The starting design is a nanobody of 120 residues, set against prefoldin subunit beta from the TACK group of archaea.

Target sequence: MSYVEAKYRELLEEIESTRLRIAEFTAELQGIEEALSRLENLPDDAVLYERAGHIYVRRTKEETLIDLKARRNMLSSLIEELKKKENRARTELKQLVESVKAGEAGA

Starting nanobody sequence: EVQLAESGGGLVEPGGSLRLSCAASGRISSDILLGWGRQAPGKQRELVATINSKGTTIYVDSVKGRFTISRDNAKNTVYLQMNSLKPEDTAVYYCNALQRILGFYFPVSWGQGTQVTVSS

Structure prediction before any mutation:
């Protein structure tokens, strides 16, 4: 009884925390897509700025494109892995509920 | 779209002061920073100062302590008070608008510029 209740709660918390992480990374990915769209509209010799503590660091369009595309690819992969993790947790939760129902019926 | 119009440039002696104004119009969302940049003869355009929608200011080291950026949100106007001017401050000064996305500051608009000349 307390094991099943504890496991049920653990799975719900895992699902919720994973959903929040997905939402966070999805919002960052949307920001990257907006940044890439902005960058495409700039001249090839455009200069951008990145804040590094107390200073602005000058960046080229090309450097920024490379960095943003790499971050996009990494975030896309992380989101896909988190979706798989969420699905596994949801499947395990369903199996836990079904096993409790089967034990009750058999008992 | 942000539209920017600068004024207030001129000729001043070393140690003097000038106040630049920039009227901003159009949509100014919370992720838009207003600021000033400058381009000295033969040099690349450089950022001078920025101010965000909450009033947070950042300066380049060469002007910190001498220049003050401020904004009047009711008028959508940004000011640059330049004190203790030096000949190396001679440049065309541009009002600019930058959009902040993930720690990058993307120029979305520049004004036409106003000349500041510091000479005896």
């Amino acid at each position: 009884m307390s094991y099943v209740e504890a496991k049920y709660r653990e799975l719900l918390e895992e699902i919720e925390s994973t959903r929040l992480r997905i939402a966070e990374f999805t919002a960052e990915l949307q920001g990257i897509e907006e940044a890439l769209s902005r960058l495409e509209n700039l001249p090839d010799d455009a200069v951008l700025y990145e804040r590094a503590g107390h200073i602005y660091v000058r960046r080229t369009k090309e450097e920024t494109l490379i960095d943003l595309k790499a971050r996009r690819n990494m975030l896309s992969s992380l989101i896909e892995e988190l979706k798989k993790k969420e699905n596994r947790a949801r499947t395990e939760l369903k199996q836990l509920v079904e096993s409790v129902k089967a034990g009750e019926a058999g008992a | 779209e942000v539209q920017l119009a600068e004024s207030g440039g001129g000729l001043v002696e070393p140690g003097g002061s000038l106040r630049l104004s920039c009227a901003a119009s159009g949509r100014i969302s919370s992720d838009i920073l207003l600021g000033w940049g400058r381009q000295a003869p033969g040099k690349q355009r450089e950022l001078v100062a920025t101010i965000n929608s909450k009033g947070t200011t950042i300066y380049v080291d060469s002007v910190k302590g001498r220049f003050t950026i401020s904004r009047d949100n009711a008028k959508n106007t940004v000011y640059l008070q330049m004190n203790s001017l030096k000949p190396e401050d001679t440049a065309v000064y541009y009002c600019n608008a930058l959009q902040r996305i993930l720690g990058f500051y993307f120029p979305v608009s520049w004004g036409q510029g106003t000349q500041v000349t510091v000479s005896s």

Residues are numbered sequentially along each chain, not by an antibody convention, and belong to the binder unless marked as the target's. Every structure and change in binding described here is computed, not measured in the laboratory.

The nanobody spans helices and strands of the target. From CDR3, Q99, I101 and L102 lie along the helix bearing target G31, I32, E34, A35 and R38. F104 and F106 reach between helix and strand residues, while Y105 pairs its backbone with target Y49. CDR2 residues T50 and I58 and framework L47 gather around target Y56, and framework Q44 hydrogen-bonds to target R58.

Each candidate is built on, and compared with, the best design so far, called the reference.

## Candidate 1: T50W

T50 in CDR2 rests against target Y56 and hydrogen-bonds to it. T50W is predicted to be a setback, so the starting design remains the reference. The variant cannot be placed on the target with confidence, leaving no contacts to interpret. Tryptophan may simply be too large for the space.

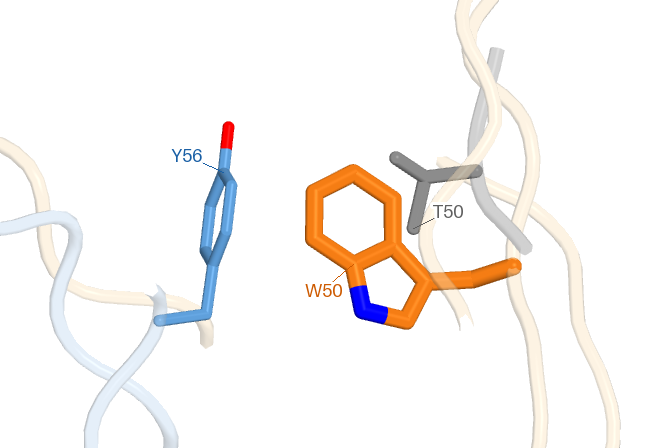
T50W beside target Y56, with the old side chain in gray, the new one in orange and target residues in blue. Dashes in these pictures mark polar contacts in a single prediction; some don't hold up in repeat predictions, and the text doesn't count them.

## Candidate 2: I58E

I58 in CDR2 lies against the target's strand residues R51 and Y56. For the I58E variant, predicted affinity rises sharply, and it becomes the reference.

Glutamate hydrogen-bonds to target Y56. The backbones of R45 and Y59 gain bonds to target Y49 and R51 respectively, V60 meets target Y56, and L47 loses its backbone bond to target Y49. A polar group probably suits this arginine and tyrosine surface, letting the neighboring residues settle differently.

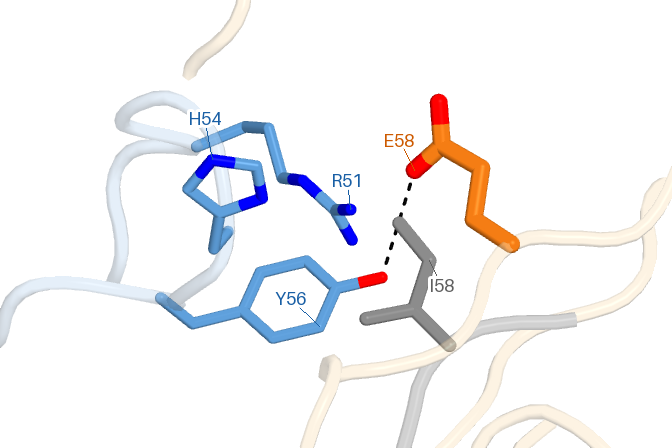
I58E with target R51, H54 and Y56.

## Candidate 3: F104Y

F104 in CDR3 nestles among target L48, E50, T64 and L68. According to the structural model, F104Y leaves binding essentially unaffected, and it is not kept.

Tyrosine hydrogen-bonds to target D67 and touches target R59, but leaves target L48. G103 also loses a backbone bond with target R51. The gains and losses appear to cancel.

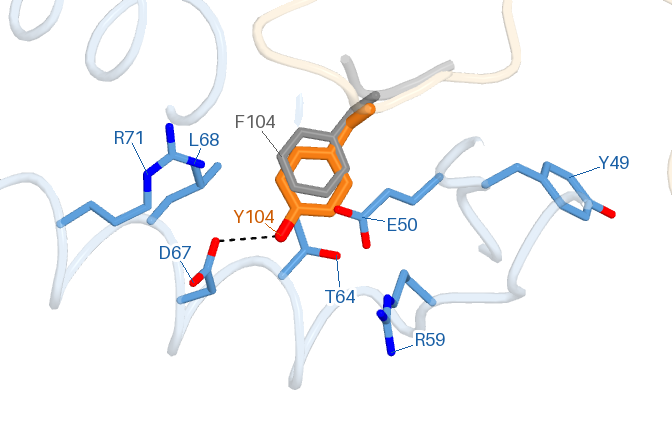
F104Y among target Y49, E50, R59, T64, D67, L68 and R71.

## Candidate 4: Q99G

Q99 in CDR3 hydrogen-bonds to target R38. Q99G is computed to be a major setback and is discarded.

Glycine makes no lasting contact. I101 comes away from target E34, L102 from target G31, and G103 loses its backbone bond with target R51. The glutamine probably helps hold this stretch of loop against the target.

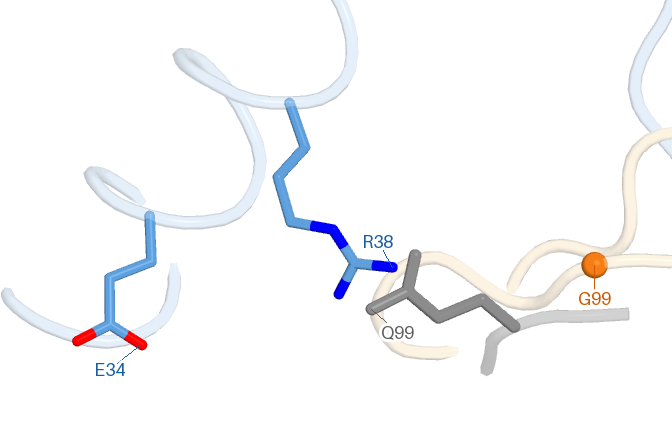
Q99G opposite target E34 and R38.

## Candidate 5: L102Y

L102 in CDR3 covers target G31 and I32. Predicted affinity rises for L102Y, which joins I58E in the reference.

Tyrosine keeps those contacts, reaches target L68, and both touches and hydrogen-bonds to target E28, although the G103 backbone bond with target R51 disappears. Target G31, having no side chain, plausibly leaves room for a flat ring whose hydroxyl can reach the glutamate.

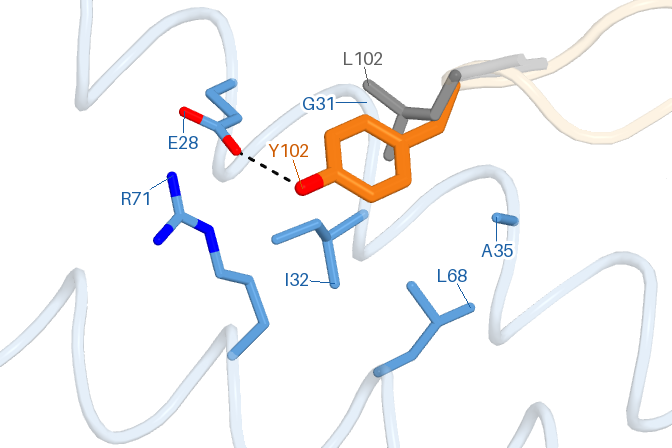
L102Y with target E28, G31, I32, A35, L68 and R71.

## Candidate 6: Y105D

Y105 in CDR3 pairs its backbone with target Y49 and lays its ring against target Y49, R51 and Y56. In the model, Y105D greatly decreases binding, and the reference stands.

The backbone bond survives, but the packing does not. Y59, V60 and D61 lose contacts with target R51, Y56 and H54 respectively. E58 gains a salt bridge to target R51, but R100 brings a like charge near that arginine. Aspartate seemingly offers too little in exchange for the ring.

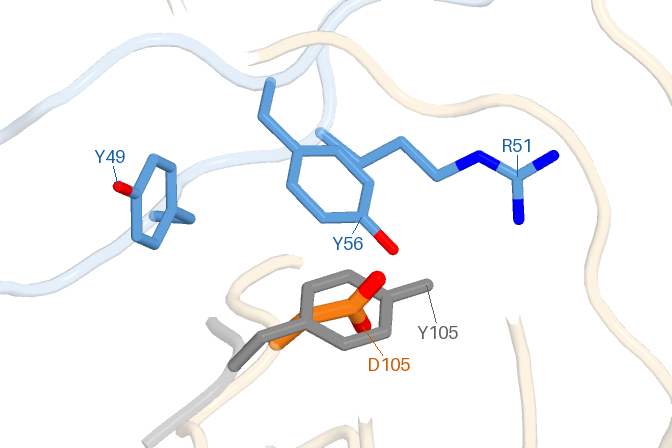
Y105D with target Y49, R51 and Y56.

## Candidate 7: F104M+Y105E

These replacements remove the adjacent rings that contact target L48, E50, T64 and L68 on one side and target Y49, R51 and Y56 on the other. F104M+Y105E is expected to be a severe setback and is dropped. No reliable binding arrangement emerges, and the effect cannot be assigned to either replacement alone.

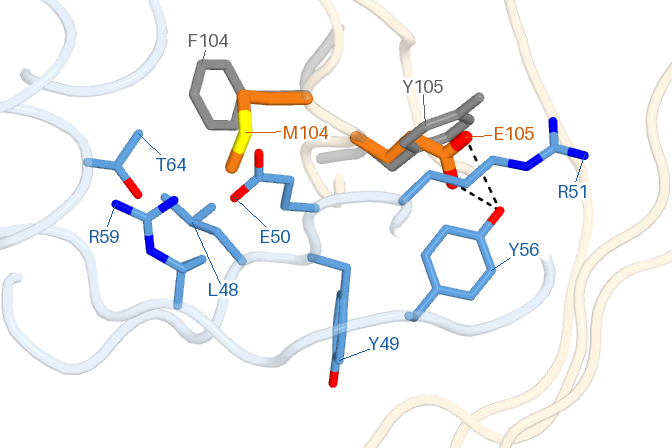
F104M+Y105E with target L48, Y49, E50, R51, Y56, R59 and T64.

## Candidate 8: G103W

G103 in CDR3 only grazes target Y49, E50 and R51. For the G103W variant, modelled affinity falls, so it is set aside.

Tryptophan hydrogen-bonds to target E50 and leans on target E50, L68 and R71, while R45 and E58 gain polar contacts. However, Q99 loses its bond to target R38, I101 leaves target E34, and T50 stops packing against target Y56. Accommodating the bulky ring may displace more valuable interactions than it adds.

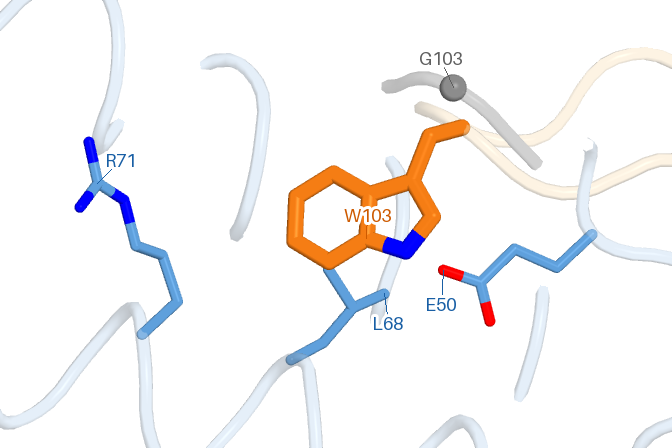
G103W with target E50, L68 and R71.

## Candidate 9: Q99I+V108W

Both CDR3 positions face target R38, which Q99 hydrogen-bonds and V108 merely brushes. According to the structural model, Q99I+V108W strongly decreases binding, and neither replacement is retained.

Both new side chains scarcely reach the arginine, and P107 comes away from target Y49. Losing the glutamine's bond would fit the Q99G result, but the tryptophan may contribute too.

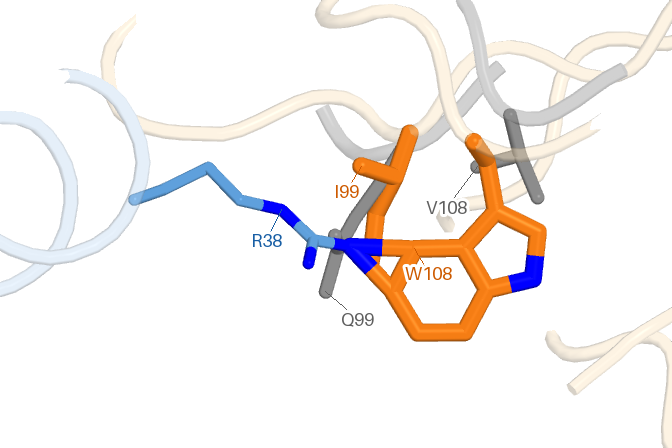
Q99I+V108W near target R38.

## Candidate 10: Y105M

Methionine, flexible and nonpolar, replaces the ring lying on target Y49, R51 and Y56. Y105M is predicted to be a large setback, leaving the reference unchanged.

It keeps the backbone bond and touches both target tyrosines, but misses target R51. Y59 and D61 lose their backbone bonds to target R51 and H54, and P107 leaves target L48. The salt bridge that E58 gains with target R51 apparently cannot compensate.

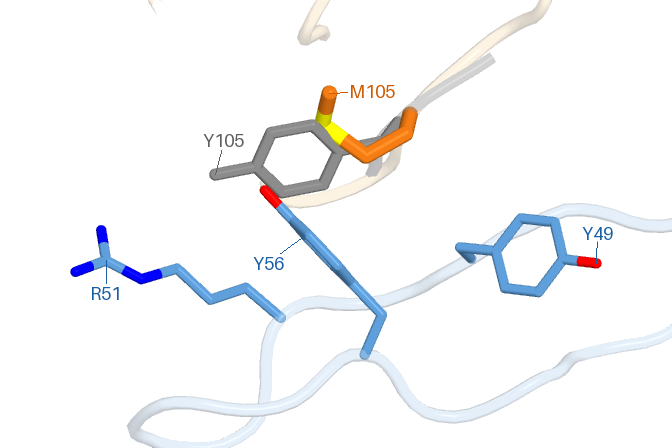
Y105M with target Y49, R51 and Y56.

## Candidate 11: Y105I

Branched isoleucine now takes the place of the same ring on the target's strands. Computed affinity falls steeply for Y105I, and it is not adopted.

Like methionine, it retains the backbone bond and target Y49 and Y56 but loses target R51. The Y59 and D61 backbone bonds again disappear, despite new contacts from L47 and E58. Hydrophobicity alone seems a poor substitute for tyrosine here.

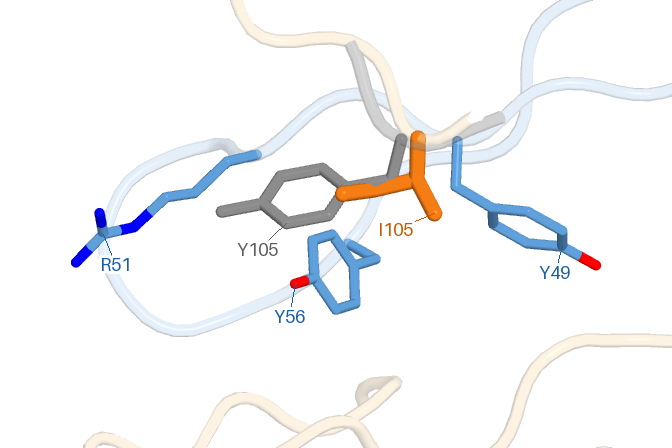
Y105I with target Y49, R51 and Y56.

## Candidate 12: G103R

A long, positive side chain replaces the glycine that skims target Y49, E50 and R51. The model indicates that G103R leaves binding about the same, so the reference holds.

Arginine lies against target E50 and forms a salt bridge with it. The contacts do not explain why this brings no gain, though burying charges and immobilizing a flexible side chain both carry costs.

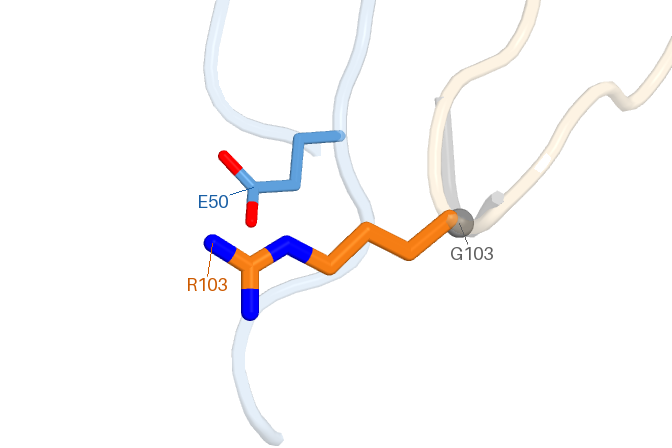
G103R beside target E50.

## Candidate 13: T50I

Isoleucine shares the branched shape of T50 but lacks the hydroxyl that bonds to target Y56. T50I is likely a setback, by the prediction, and is left behind.

Packing on target Y56 persists without the hydrogen bond. E58 gains contacts with target R51 and Y56, while Y59, V60 and D61 lose contacts. Together with T50W, this suggests that larger, less polar side chains fit poorly here.

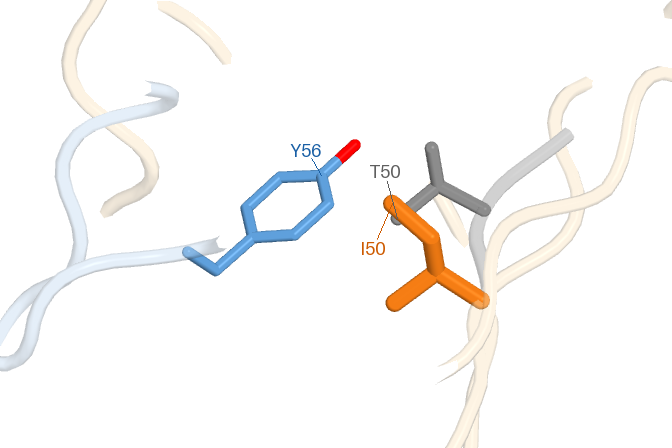
T50I beside target Y56.

## Candidate 14: E58L

In the current reference, E58 makes only slight contact with target R51 and Y56. For the E58L variant, predicted affinity falls, and glutamate stays.

Leucine touches target R51, H54, I55 and Y56, and L47 regains its backbone bond to target Y49. Yet Y59 and V60 lose the contacts that arrived with I58E, and D61 loses its bond with target H54. Glutamate's value may lie in the arrangement it allows its neighbors.

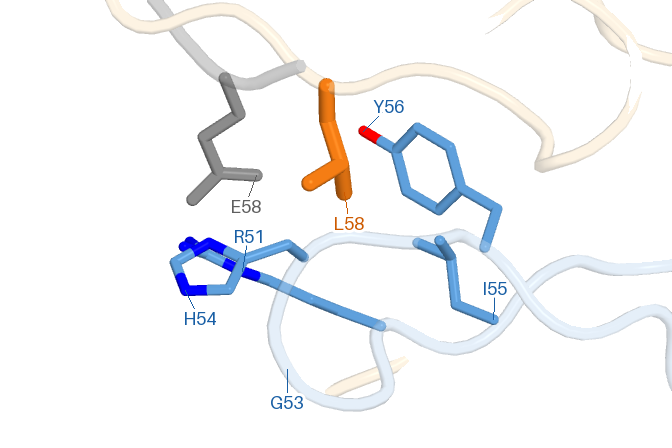
E58L with target R51, G53, H54, I55 and Y56.

## Candidate 15: G103N+Y105G

This pair adds a side chain at G103, which hardly touches the target, and removes the Y105 ring from target Y49, R51 and Y56. According to the structural model, G103N+Y105G increases binding, and both replacements enter the reference.

N103 rests against target R51 and bonds to its backbone through both side chain and main chain. G105 preserves the pairing with target Y49. L33 in CDR1 meets target Y56, and E58 gains a salt bridge to target R51 and contact with target H54, while T50 leaves target Y56 and Y59 loses its bond to target R51. Closer backbone pairing may make the ring dispensable, but neither replacement is tested alone.

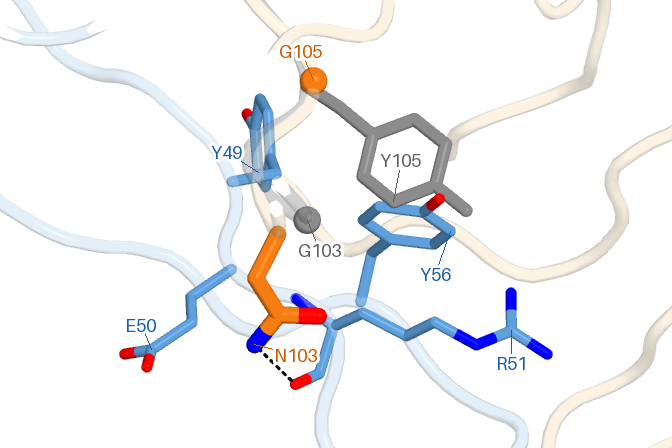
G103N+Y105G with target Y49, E50, R51 and Y56.

## Candidate 16: L98I

L98 in CDR3 sits against target Y49. L98I is modelled as a setback and is not carried forward. Isoleucine makes no persistent contact, perhaps because branching nearer the backbone shortens its reach toward the ring.

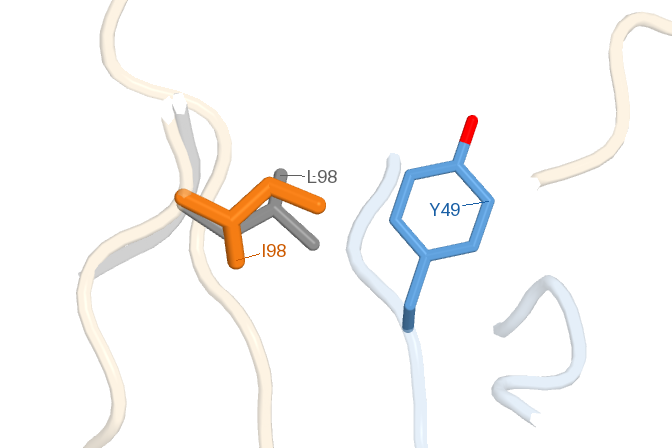
L98I near target Y49.

## Candidate 17: Y102L

Y102 hydrogen-bonds to target E28 and covers target G31, I32 and L68. With the original leucine restored, predicted affinity falls, so tyrosine remains.

Leucine touches only target G31 and I32. N103 trades its side-chain hold on target R51 for a bond to target E50, and R100 approaches the like-charged target R51. The reversal supports the inference that tyrosine's reach and hydroxyl suit this helix.

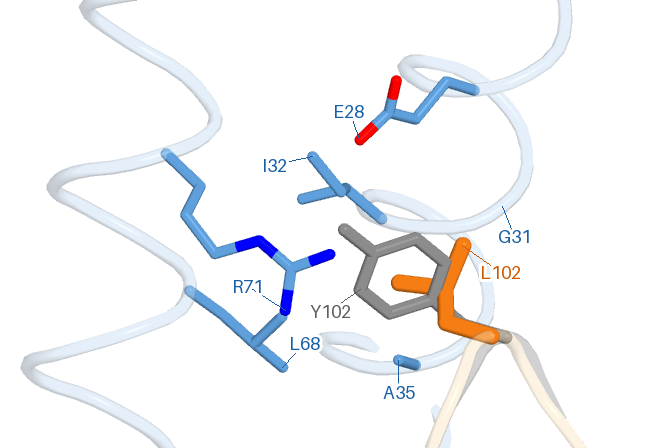
Y102L with target E28, G31, I32, A35, L68 and R71.

## The overall best design

The best design is candidate 15, carrying I58E+L102Y+G103N+Y105G. Its interface is modelled with confidence, and it is predicted to bind far better than the starting nanobody.

Final sequence: EVQLAESGGGLVEPGGSLRLSCAASGRISSDILLGWGRQAPGKQRELVATINSKGTTEYVDSVKGRFTISRDNAKNTVYLQMNSLKPEDTAVYYCNALQRIYNFGFPVSWGQGTQVTVSS

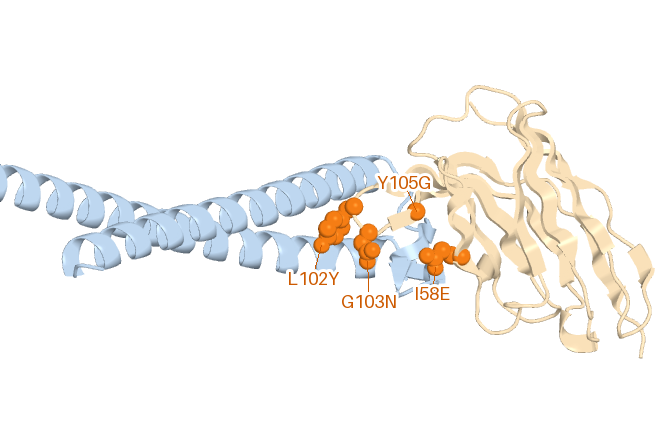
The final complex, with the target in pale blue, the binder in pale orange and side chains that differ from the start as orange spheres.

## What this target wants

Along the target's helices, the predictions favor glutamine at binder position 99 to bond with target R38, and tyrosine at 102 to cover target G31 and I32 and reach target E28. Phenylalanine and tyrosine serve about equally at 104. I101 and F106 supply further hydrophobic contact around target A35, though neither is varied.

On the strands, the predictions favor backbone pairing with target Y49 and R51, best achieved by N103 together with G105. With glycine at 103, tyrosine at 105 far outperforms aspartate, methionine and isoleucine. Glutamate is preferred to aliphatic residues at 58, near target R51, and leucine to isoleucine at 98, against target Y49.

The models discourage larger hydrophobic residues at 50, tryptophan at 103 and loss of the glutamine at 99. They also show that an added salt bridge or extra packing need not help, especially when neighboring residues lose their hold on the target.